# Nanobody design against a Rhizobium MIP18 family-like protein

The target was a MIP18 family-like domain-containing protein from Rhizobium.

Target sequence: MTTPQPITDSVVLLALRTIHDPEIGTDIVELGLIYQVEIQPDAAVRIVMTTTTRACPASAFIADAVRERLGTIPGIGRITVDLVYEPPWSPDMIGRLVA

Starting nanobody (numbered sequentially, not by an antibody scheme): QVQLVESGGGLVQPGRSLRLSCAASGYTGSILLAAWYRQAPGKQRELVASIMLSGHANYADSVKGRFTISRDNGKNTVYLQMNSLKPEDTAVYYCNVNVLGYWGQGTQVTVSS

Modelled complex:
Amino acid sequence: MTTPQPITDSVVLLALRTIHDPEIGTDIVELGLIYQVEIQPDAAVRIVMTTTTRACPASAFIADAVRERLGTIPGIGRITVDLVYEPPWSPDMIGRLVA
Amino acid sequence: QVQLVESGGGLVQPGRSLRLSCAASGYTGSILLAAWYRQAPGKQRELVASIMLSGHANYADSVKGRFTISRDNGKNTVYLQMNSLKPEDTAVYYCNVNVLGYWGQGTQVTVSS
């Protein structure tokens, strides 16, 4: 392989699957915490995500882990992580956010 | 430069149906969760339905059994099928796939006899 892999939603989601919720132990993609992956032409990436509870102290930890993990992807630009609570997360999202 | 364009609204009699569409453009990436909201005059926006990339959907109690959210991942389009419409469904309907501030103009749905 002689060229860097382009920044795609698949690359980003694969990286995010390495981050596990410290309370539940399931990766944050499987847990249904990732609502949107937006990739800009300059390789800037915006993640819209939630947490299992609104006031969870682990929220900042998970958001920081997302920034850190994505920051290791070669060629990635500016990373924005937005925590949202609408629509509210529910257990129904586990294993169902992606096909 | 993400753009969301809602369409399909109109004036209908109670008991009739409408199908709303939301097309997203200027977007690269995955929309894992998409939603329809509505806002009646003088009220806050409320969540009507959401759908995950997997196809799993959730609904507000007031619309369960009458509304169906769906998506066409190949066209990056989200739909809201609204059956058995009631006057209380009158609102501007918005799709939203980015809750932090990108709202379209919405599409007006008016249900009156």
């Amino acid at each position: 392989m002689t060229t860097p892999q382009p920044i795609t939603d698949s690359v980003v989601l694969l990286a995010l699957r390495t981050i596990h919720d410290p309370e539940i132990g399931t990766d944050i993609v499987e847990l249904g915490l990732i609502y949107q992956v937006e990739i800009q032409p300059d390789a800037a990436v915006r993640i819209v995500m939630t947490t299992t509870t609104r006031a969870c102290p682990a929220s900042a930890f998970i958001a920081d882990a997302v920034r850190e993990r994505l920051g290791t992807i070669p060629g990635i630009g500016r990373i924005t992580v937005d925590l949202v609570y609408e629509p509210p997360w529910s257990p129904d999202m586990i294993g169902r956010l992606v096909a | 430069q993400v753009q969301l364009v809602e369409s399909g609204g109109g004036l209908v009699q109670p008991g009739r149906s409408l199908r709303l569409s939301c097309a997203a453009s200027g977007y690269t990436g995955s929309i894992l969760l998409a939603a329809w909201y509505r806002q009646a005059p003088g009220k806050q926006r409320e969540l009507v339905a959401s759908i995950m990339l997997s196809g799993h959907a959730n609904y507000a109690d007031s619309v369960k059994g009458r509304f169906t959210i769906s998506r066409d991942n190949g066209k990056n389009t989200v739909y809201l099928q609204m059956n058995s419409l009631k006057p209380e469904d009158t609102a501007v309907y918005y799709c939203n796939v980015n809750v932090l501030g990108y709202w379209g103009q919405g599409t007006q749905v008016t249900v009156s006899s």

All structures and outcomes here came from computational prediction, and none was measured in a lab.

1. M52S was predicted to impair binding relative to the starting design. Met52, in the nanobody's CDR2, had rested against the target's Met93, Arg96 and Leu97, and with serine there the model could not place the nanobody confidently. The starting design may have depended on that packing to stay seated, and it remained the running best.

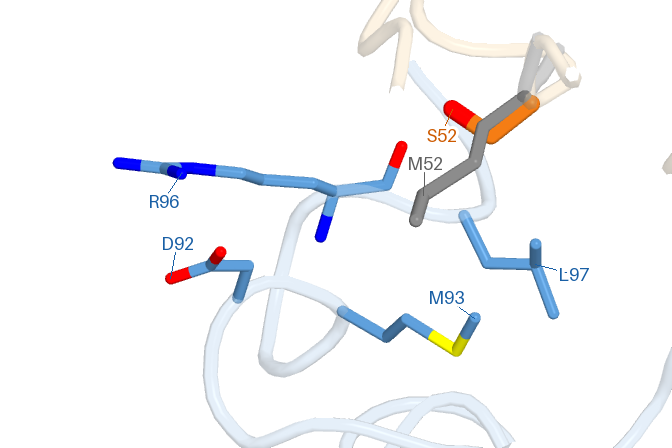
M52S, overlaid on the earlier pose, near target Met93, Arg96 and Leu97, with the old side chain gray, the new one orange and target residues blue. Throughout, dashed lines are the polar contacts of just the one model drawn; only those that persist from model to model count as bonds in the text.

2. L33R made the nanobody less likely to bind, by the model. Leu33 in CDR1 had formed a backbone hydrogen bond with the target's Tyr35 and lain against Tyr35 and Pro87. The variant had no reliable docked position. A long, charged arginine probably fitted poorly against those two rings, which offer a largely nonpolar surface.

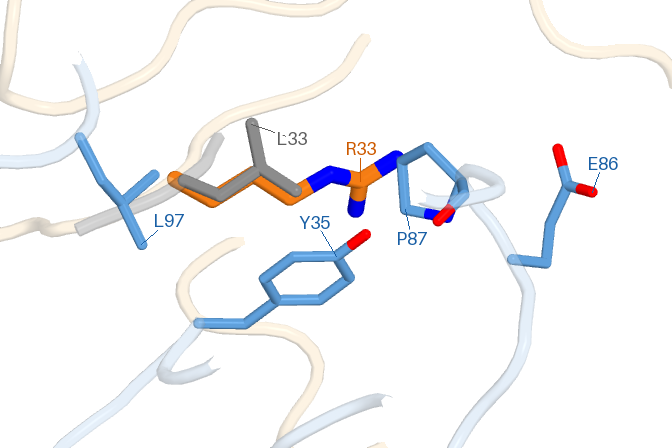
L33R, overlaid on the earlier pose, with target Tyr35, Glu86, Pro87 and Leu97.

3. With L100M, predicted binding was impaired. Leu100 in CDR3 had covered Asp82 and Val84 on a target strand, and the complex became uncertain with methionine in its place. Both side chains are hydrophobic, so the site may have preferred leucine's compact branch to a longer, more flexible chain.

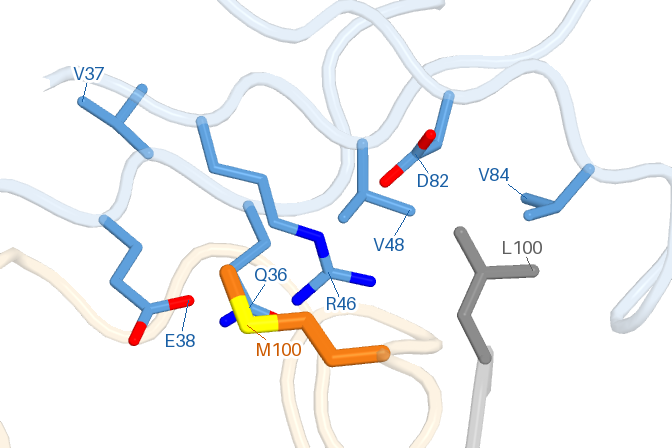
L100M, overlaid on the earlier pose, with target residues including Val48, Asp82 and Val84.

4. L32I lowered the modelled likelihood of binding. Leu32 in CDR1 had nestled among the target's Ile34, Tyr35, Leu97 and Val98, while its backbone bonded to Tyr35. Isoleucine gave no dependable arrangement of the two chains. It has the same volume as leucine but branches closer to the backbone, which suggested that this hydrophobic site was sensitive to shape.

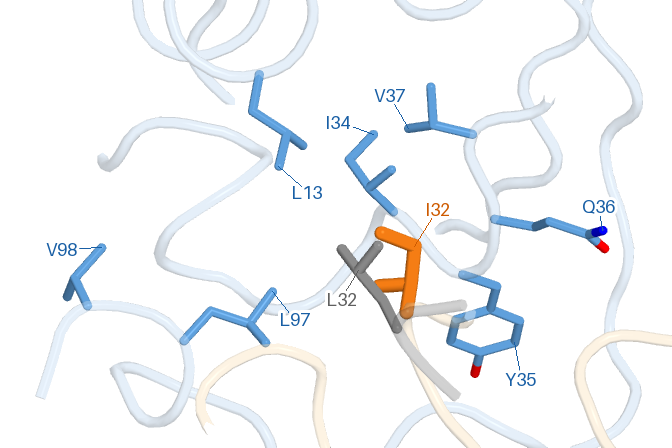
L32I with target residues including Ile34, Tyr35, Leu97 and Val98.

5. N98D was expected to impair binding. Asn98 in CDR3 had hydrogen-bonded to the target's Arg46. Aspartate might in principle have turned that into a salt bridge, but the model did not settle on a complex. The target also has acidic residues in this region, including Glu38 and Asp82, so an added negative charge may have been unwelcome.

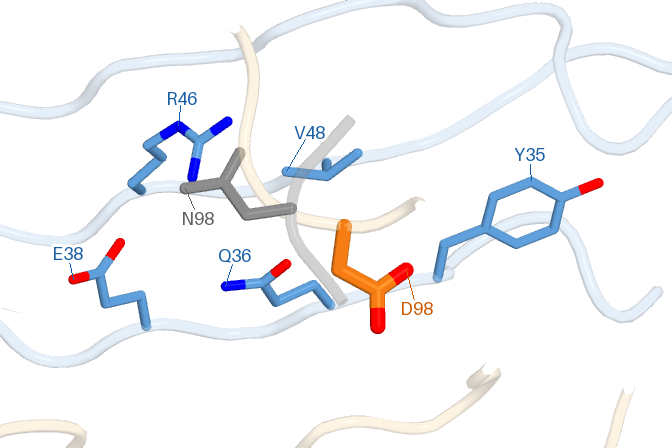
N98D with target Tyr35, Gln36, Glu38, Arg46 and Val48.

6. The model rated S54E less likely to bind. Ser54 in CDR2 had hydrogen-bonded to the backbone of the target's Arg96, touched Arg96 and Ala99, and paired its own backbone with that of Leu97. Placement was doubtful with glutamate. Unlike a serine hydroxyl, its carboxylate cannot donate a hydrogen bond to a backbone carbonyl, and it may have been too long for such a close approach.

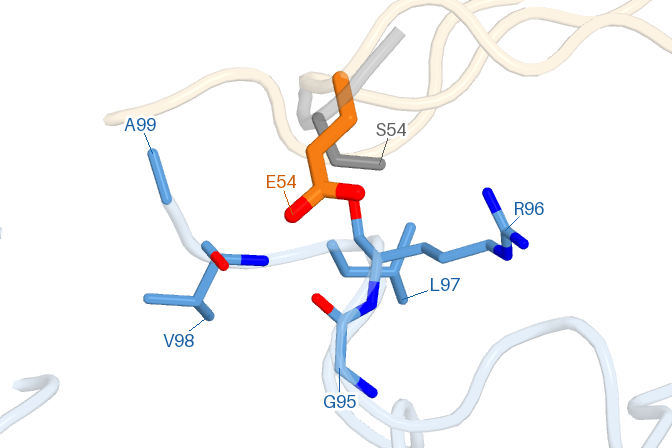
S54E beside the target segment from Gly95 to Ala99.

7. S30Q was predicted to weaken binding. Ser30 in CDR1 had linked two parts of the target, hydrogen-bonding to Asp9 on a helix and pairing through its backbone with Val37 on a strand. The variant could not be docked with confidence. Glutamine can also donate hydrogen bonds, so its extra length was the more plausible problem.

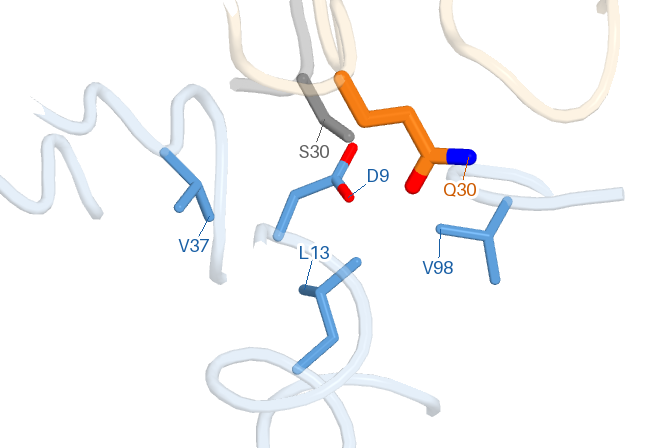
S30Q, overlaid on the earlier pose, with target Asp9, Leu13, Val37 and Val98.

8. N98L left the nanobody less likely to bind, by the model. Leucine resembles asparagine in outline, but its side chain could not replace the hydrogen bond to the target's Arg46, and no convincing complex emerged. Together with N98D, this suggested that the position suited a polar but uncharged residue.

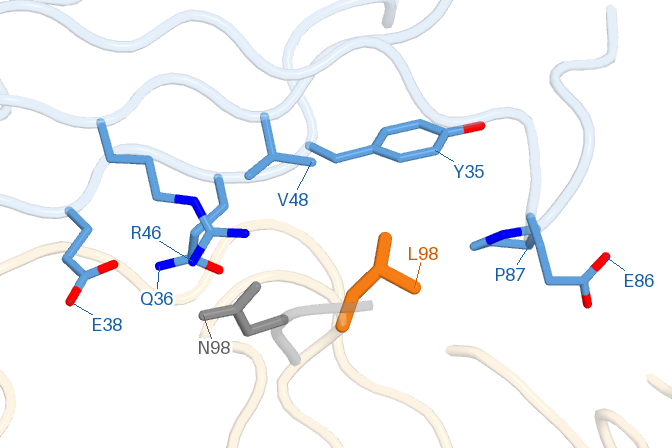
N98L with target residues including Gln36, Glu38, Arg46 and Val48.

9. For S30F, the prediction was impaired binding. Phenylalanine removed the hydroxyl that had bonded to the target's Asp9 and put a bulky ring in its place, leaving the nanobody's position unresolved. A polar and a nonpolar enlargement had now both fared worse, consistent with limited room between the target's helix and strand.

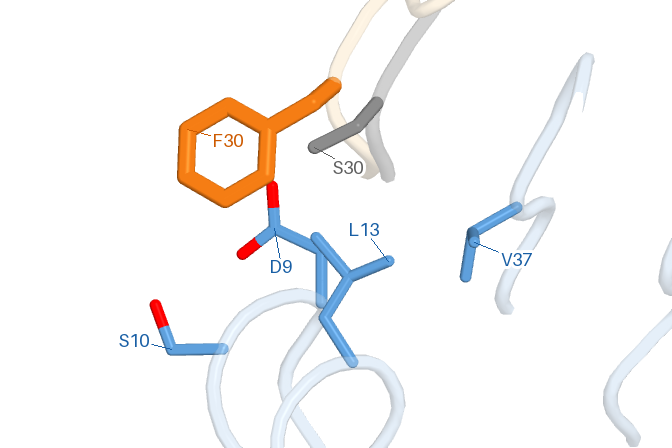
S30F, overlaid on the earlier pose, with target Asp9, Ser10, Leu13 and Val37.

10. H56K reduced the predicted chance of binding. His56 in CDR2 had leaned on the target's Arg96, and the lysine variant lacked a trustworthy binding geometry. Replacing a flat ring with a flexible, positively charged chain may have cost packing and introduced repulsion from the arginine.

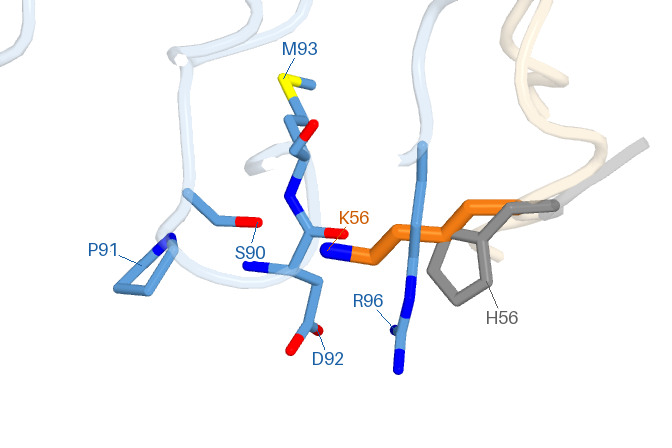
H56K, overlaid on the earlier pose, with target residues including Asp92, Met93 and Arg96.

11. T28G was modelled as impairing binding. Thr28 in CDR1 had both packed against the target's Ile39 and formed a backbone hydrogen bond with it. With glycine, the model was unsure where the nanobody belonged. Glycine can still make backbone bonds, but it offers no side chain for packing and may have loosened the loop.

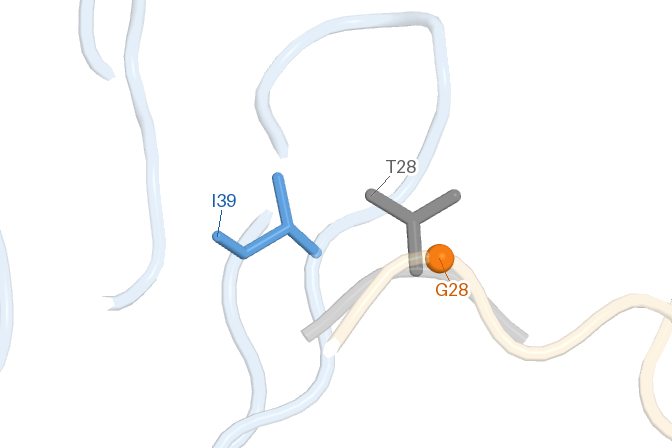
T28G, overlaid on the earlier pose, beside target Ile39.

12. L33Y was less likely to bind, according to the model. Leucine's contacts with the target's Tyr35 and Pro87 gave way to an uncertain complex, even though tyrosine can pack well against both kinds of ring. As with arginine, the replacement was larger and more polar, so the site seemed to favor a medium-sized aliphatic side chain. The starting design was still the running best.

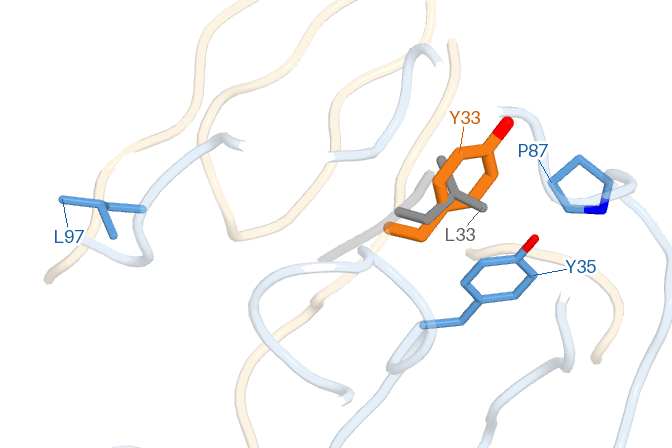
L33Y with target Tyr35, Pro87 and Leu97.

13. N98S left predicted binding essentially unchanged. Serine gave up the hydrogen bond to the target's Arg46 and formed one with the backbone of Glu86, while the nanobody's Leu100 lost contact with target Val84. The Arg46 bond therefore appeared dispensable when a small, neutral polar residue could find another partner. The substitution was not carried forward.

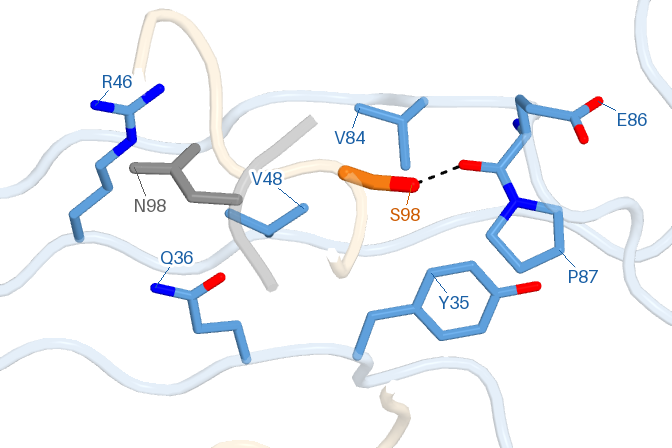
N98S with target residues including Arg46, Val84 and Glu86.

14. V99P was predicted to improve binding by a large margin. Proline in CDR3 touched the same target residues as valine had, Val84 and Glu86, so its own contacts did not explain the gain. Elsewhere, the nanobody's Asn98 switched its hydrogen bond from target Arg46 to Asp82, and the nanobody's Val2 came to rest on target Glu38. Proline restricts the backbone and may have held this short loop in a shape that fitted the target. The variant became the running best.

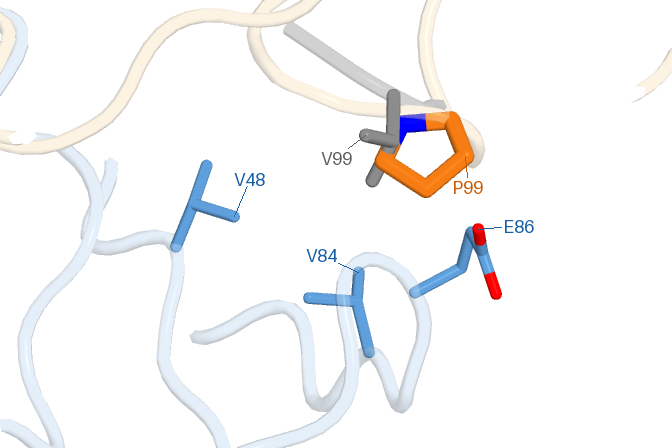
V99P with target Val48, Val84 and Glu86.

15. H56Y, added to the V99P design, made binding more likely by the model. In that design, His56 had both packed against and hydrogen-bonded to the target's Arg96. Tyrosine kept the packing but lost that bond, instead reaching Asp92 on a target helix, which it touched and hydrogen-bonded to. A longer aromatic side chain tipped with a hydroxyl apparently suited the span between these two residues better than histidine or lysine. H56Y+V99P became the running best.

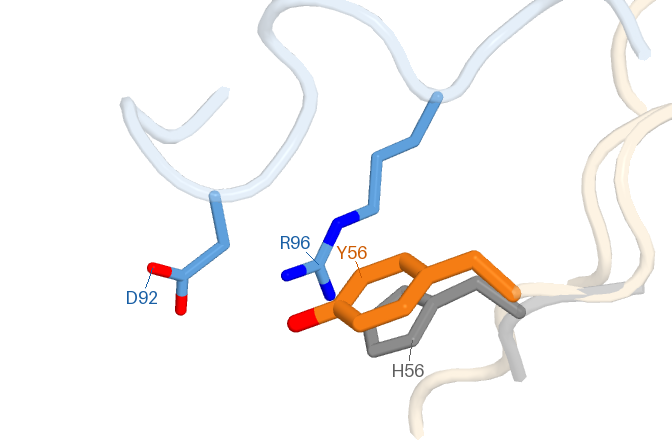
H56Y with target Asp92 and Arg96.

16. M52S, now made on H56Y+V99P, was predicted to improve binding. Serine lost methionine's packing on the target's Met93 and Arg96, but stayed against Leu97 and gained a hydrogen bond to the Arg96 backbone. The nanobody's Leu33, Leu53 and Ser54 also lost packing on target Leu97, Val98 and Arg96, respectively. The same substitution had been unfavorable in variant 1. With Pro99 and Tyr56 perhaps securing the complex, trading bulk for a hydrogen bond may have become worthwhile, although neither residue was tested alone with Ser52. M52S+H56Y+V99P became the running best.

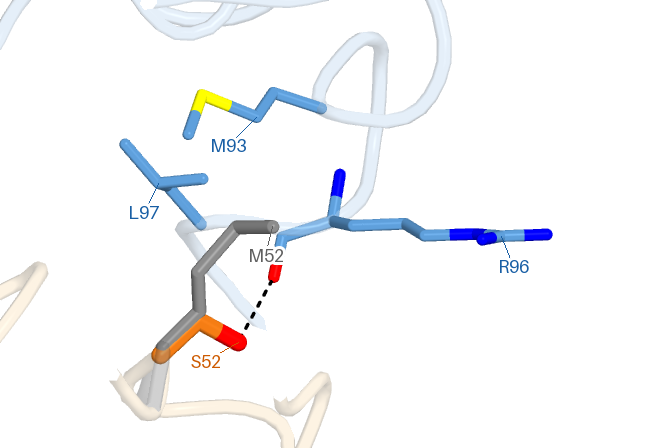
M52S with target Met93, Arg96 and Leu97.

17. S52E was predicted to impair binding severely. Glutamate formed a salt bridge with the target's Arg96 and packed against Arg96 and Leu97, and the nanobody's Leu53 gained contact with target Ala99. However, the hydrogen bonds from nanobody positions 52 and 54 to the Arg96 backbone both disappeared. The nanobody's Tyr56 also lost its packing on target Asp92, and its Leu32 lost contact with target Val98. The new charge pair seemed to come at the expense of the surrounding fit, and the substitution was dropped.

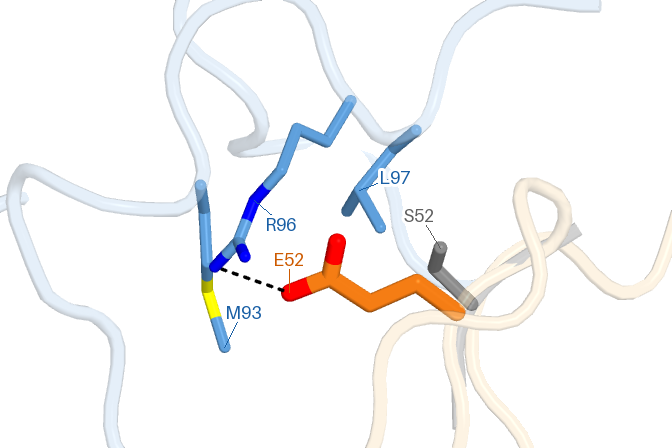
S52E with target Met93, Arg96 and Leu97.

The best design overall was M52S+H56Y+V99P. It had a confidently modelled interface and was predicted to be far more likely to bind than the starting design.

Final sequence: QVQLVESGGGLVQPGRSLRLSCAASGYTGSILLAAWYRQAPGKQRELVASISLSGYANYADSVKGRFTISRDNGKNTVYLQMNSLKPEDTAVYYCNVNPLGYWGQGTQVTVSS

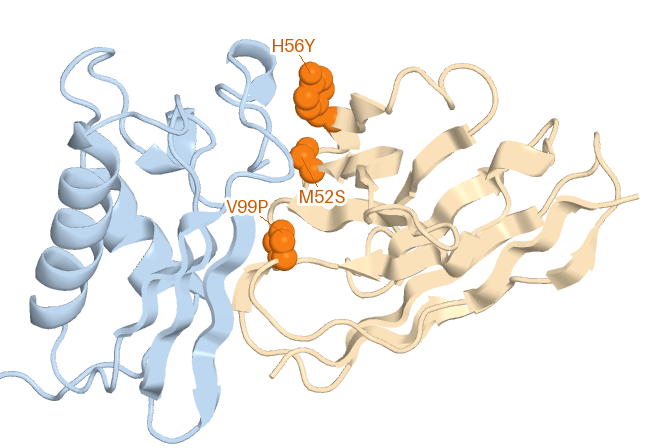
The final complex, with the target pale blue, the nanobody pale orange and the side chains that differ from the start shown as orange spheres.

The predictions favored a binder whose CDR1 paired, backbone to backbone, with the target's strand at Tyr35, Val37 and Ile39. The preferred side chains along that loop were Thr28 against target Ile39, a small hydrogen-bond donor at position 30 for target Asp9, Leu32 among target Ile34, Tyr35 and Val98, and Leu33 against target Tyr35 and Pro87. The framework residues Tyr37, Leu47 and Ser50 covered the target's Glu86 and Pro87, but were not varied.

In CDR3, the model favored proline at position 99 over target Val84, flanked by a small, neutral polar residue at 98 and by Leu100 against target Asp82 and Val84. In CDR2, it favored tyrosine at 56 spanning target Asp92 and Arg96, and serines at 52 and 54 bonding to the Arg96 backbone. Serine at 52 was favored only in the design that already carried Tyr56 and Pro99.

The predictions argued against larger side chains at binder positions 30 and 33, glycine at 28, leucine at 98, and even conservative replacements for Leu32 and Leu100. They also disfavored every added charge that was tried, at positions 33, 52, 54, 56 and 98, including one that made a salt bridge.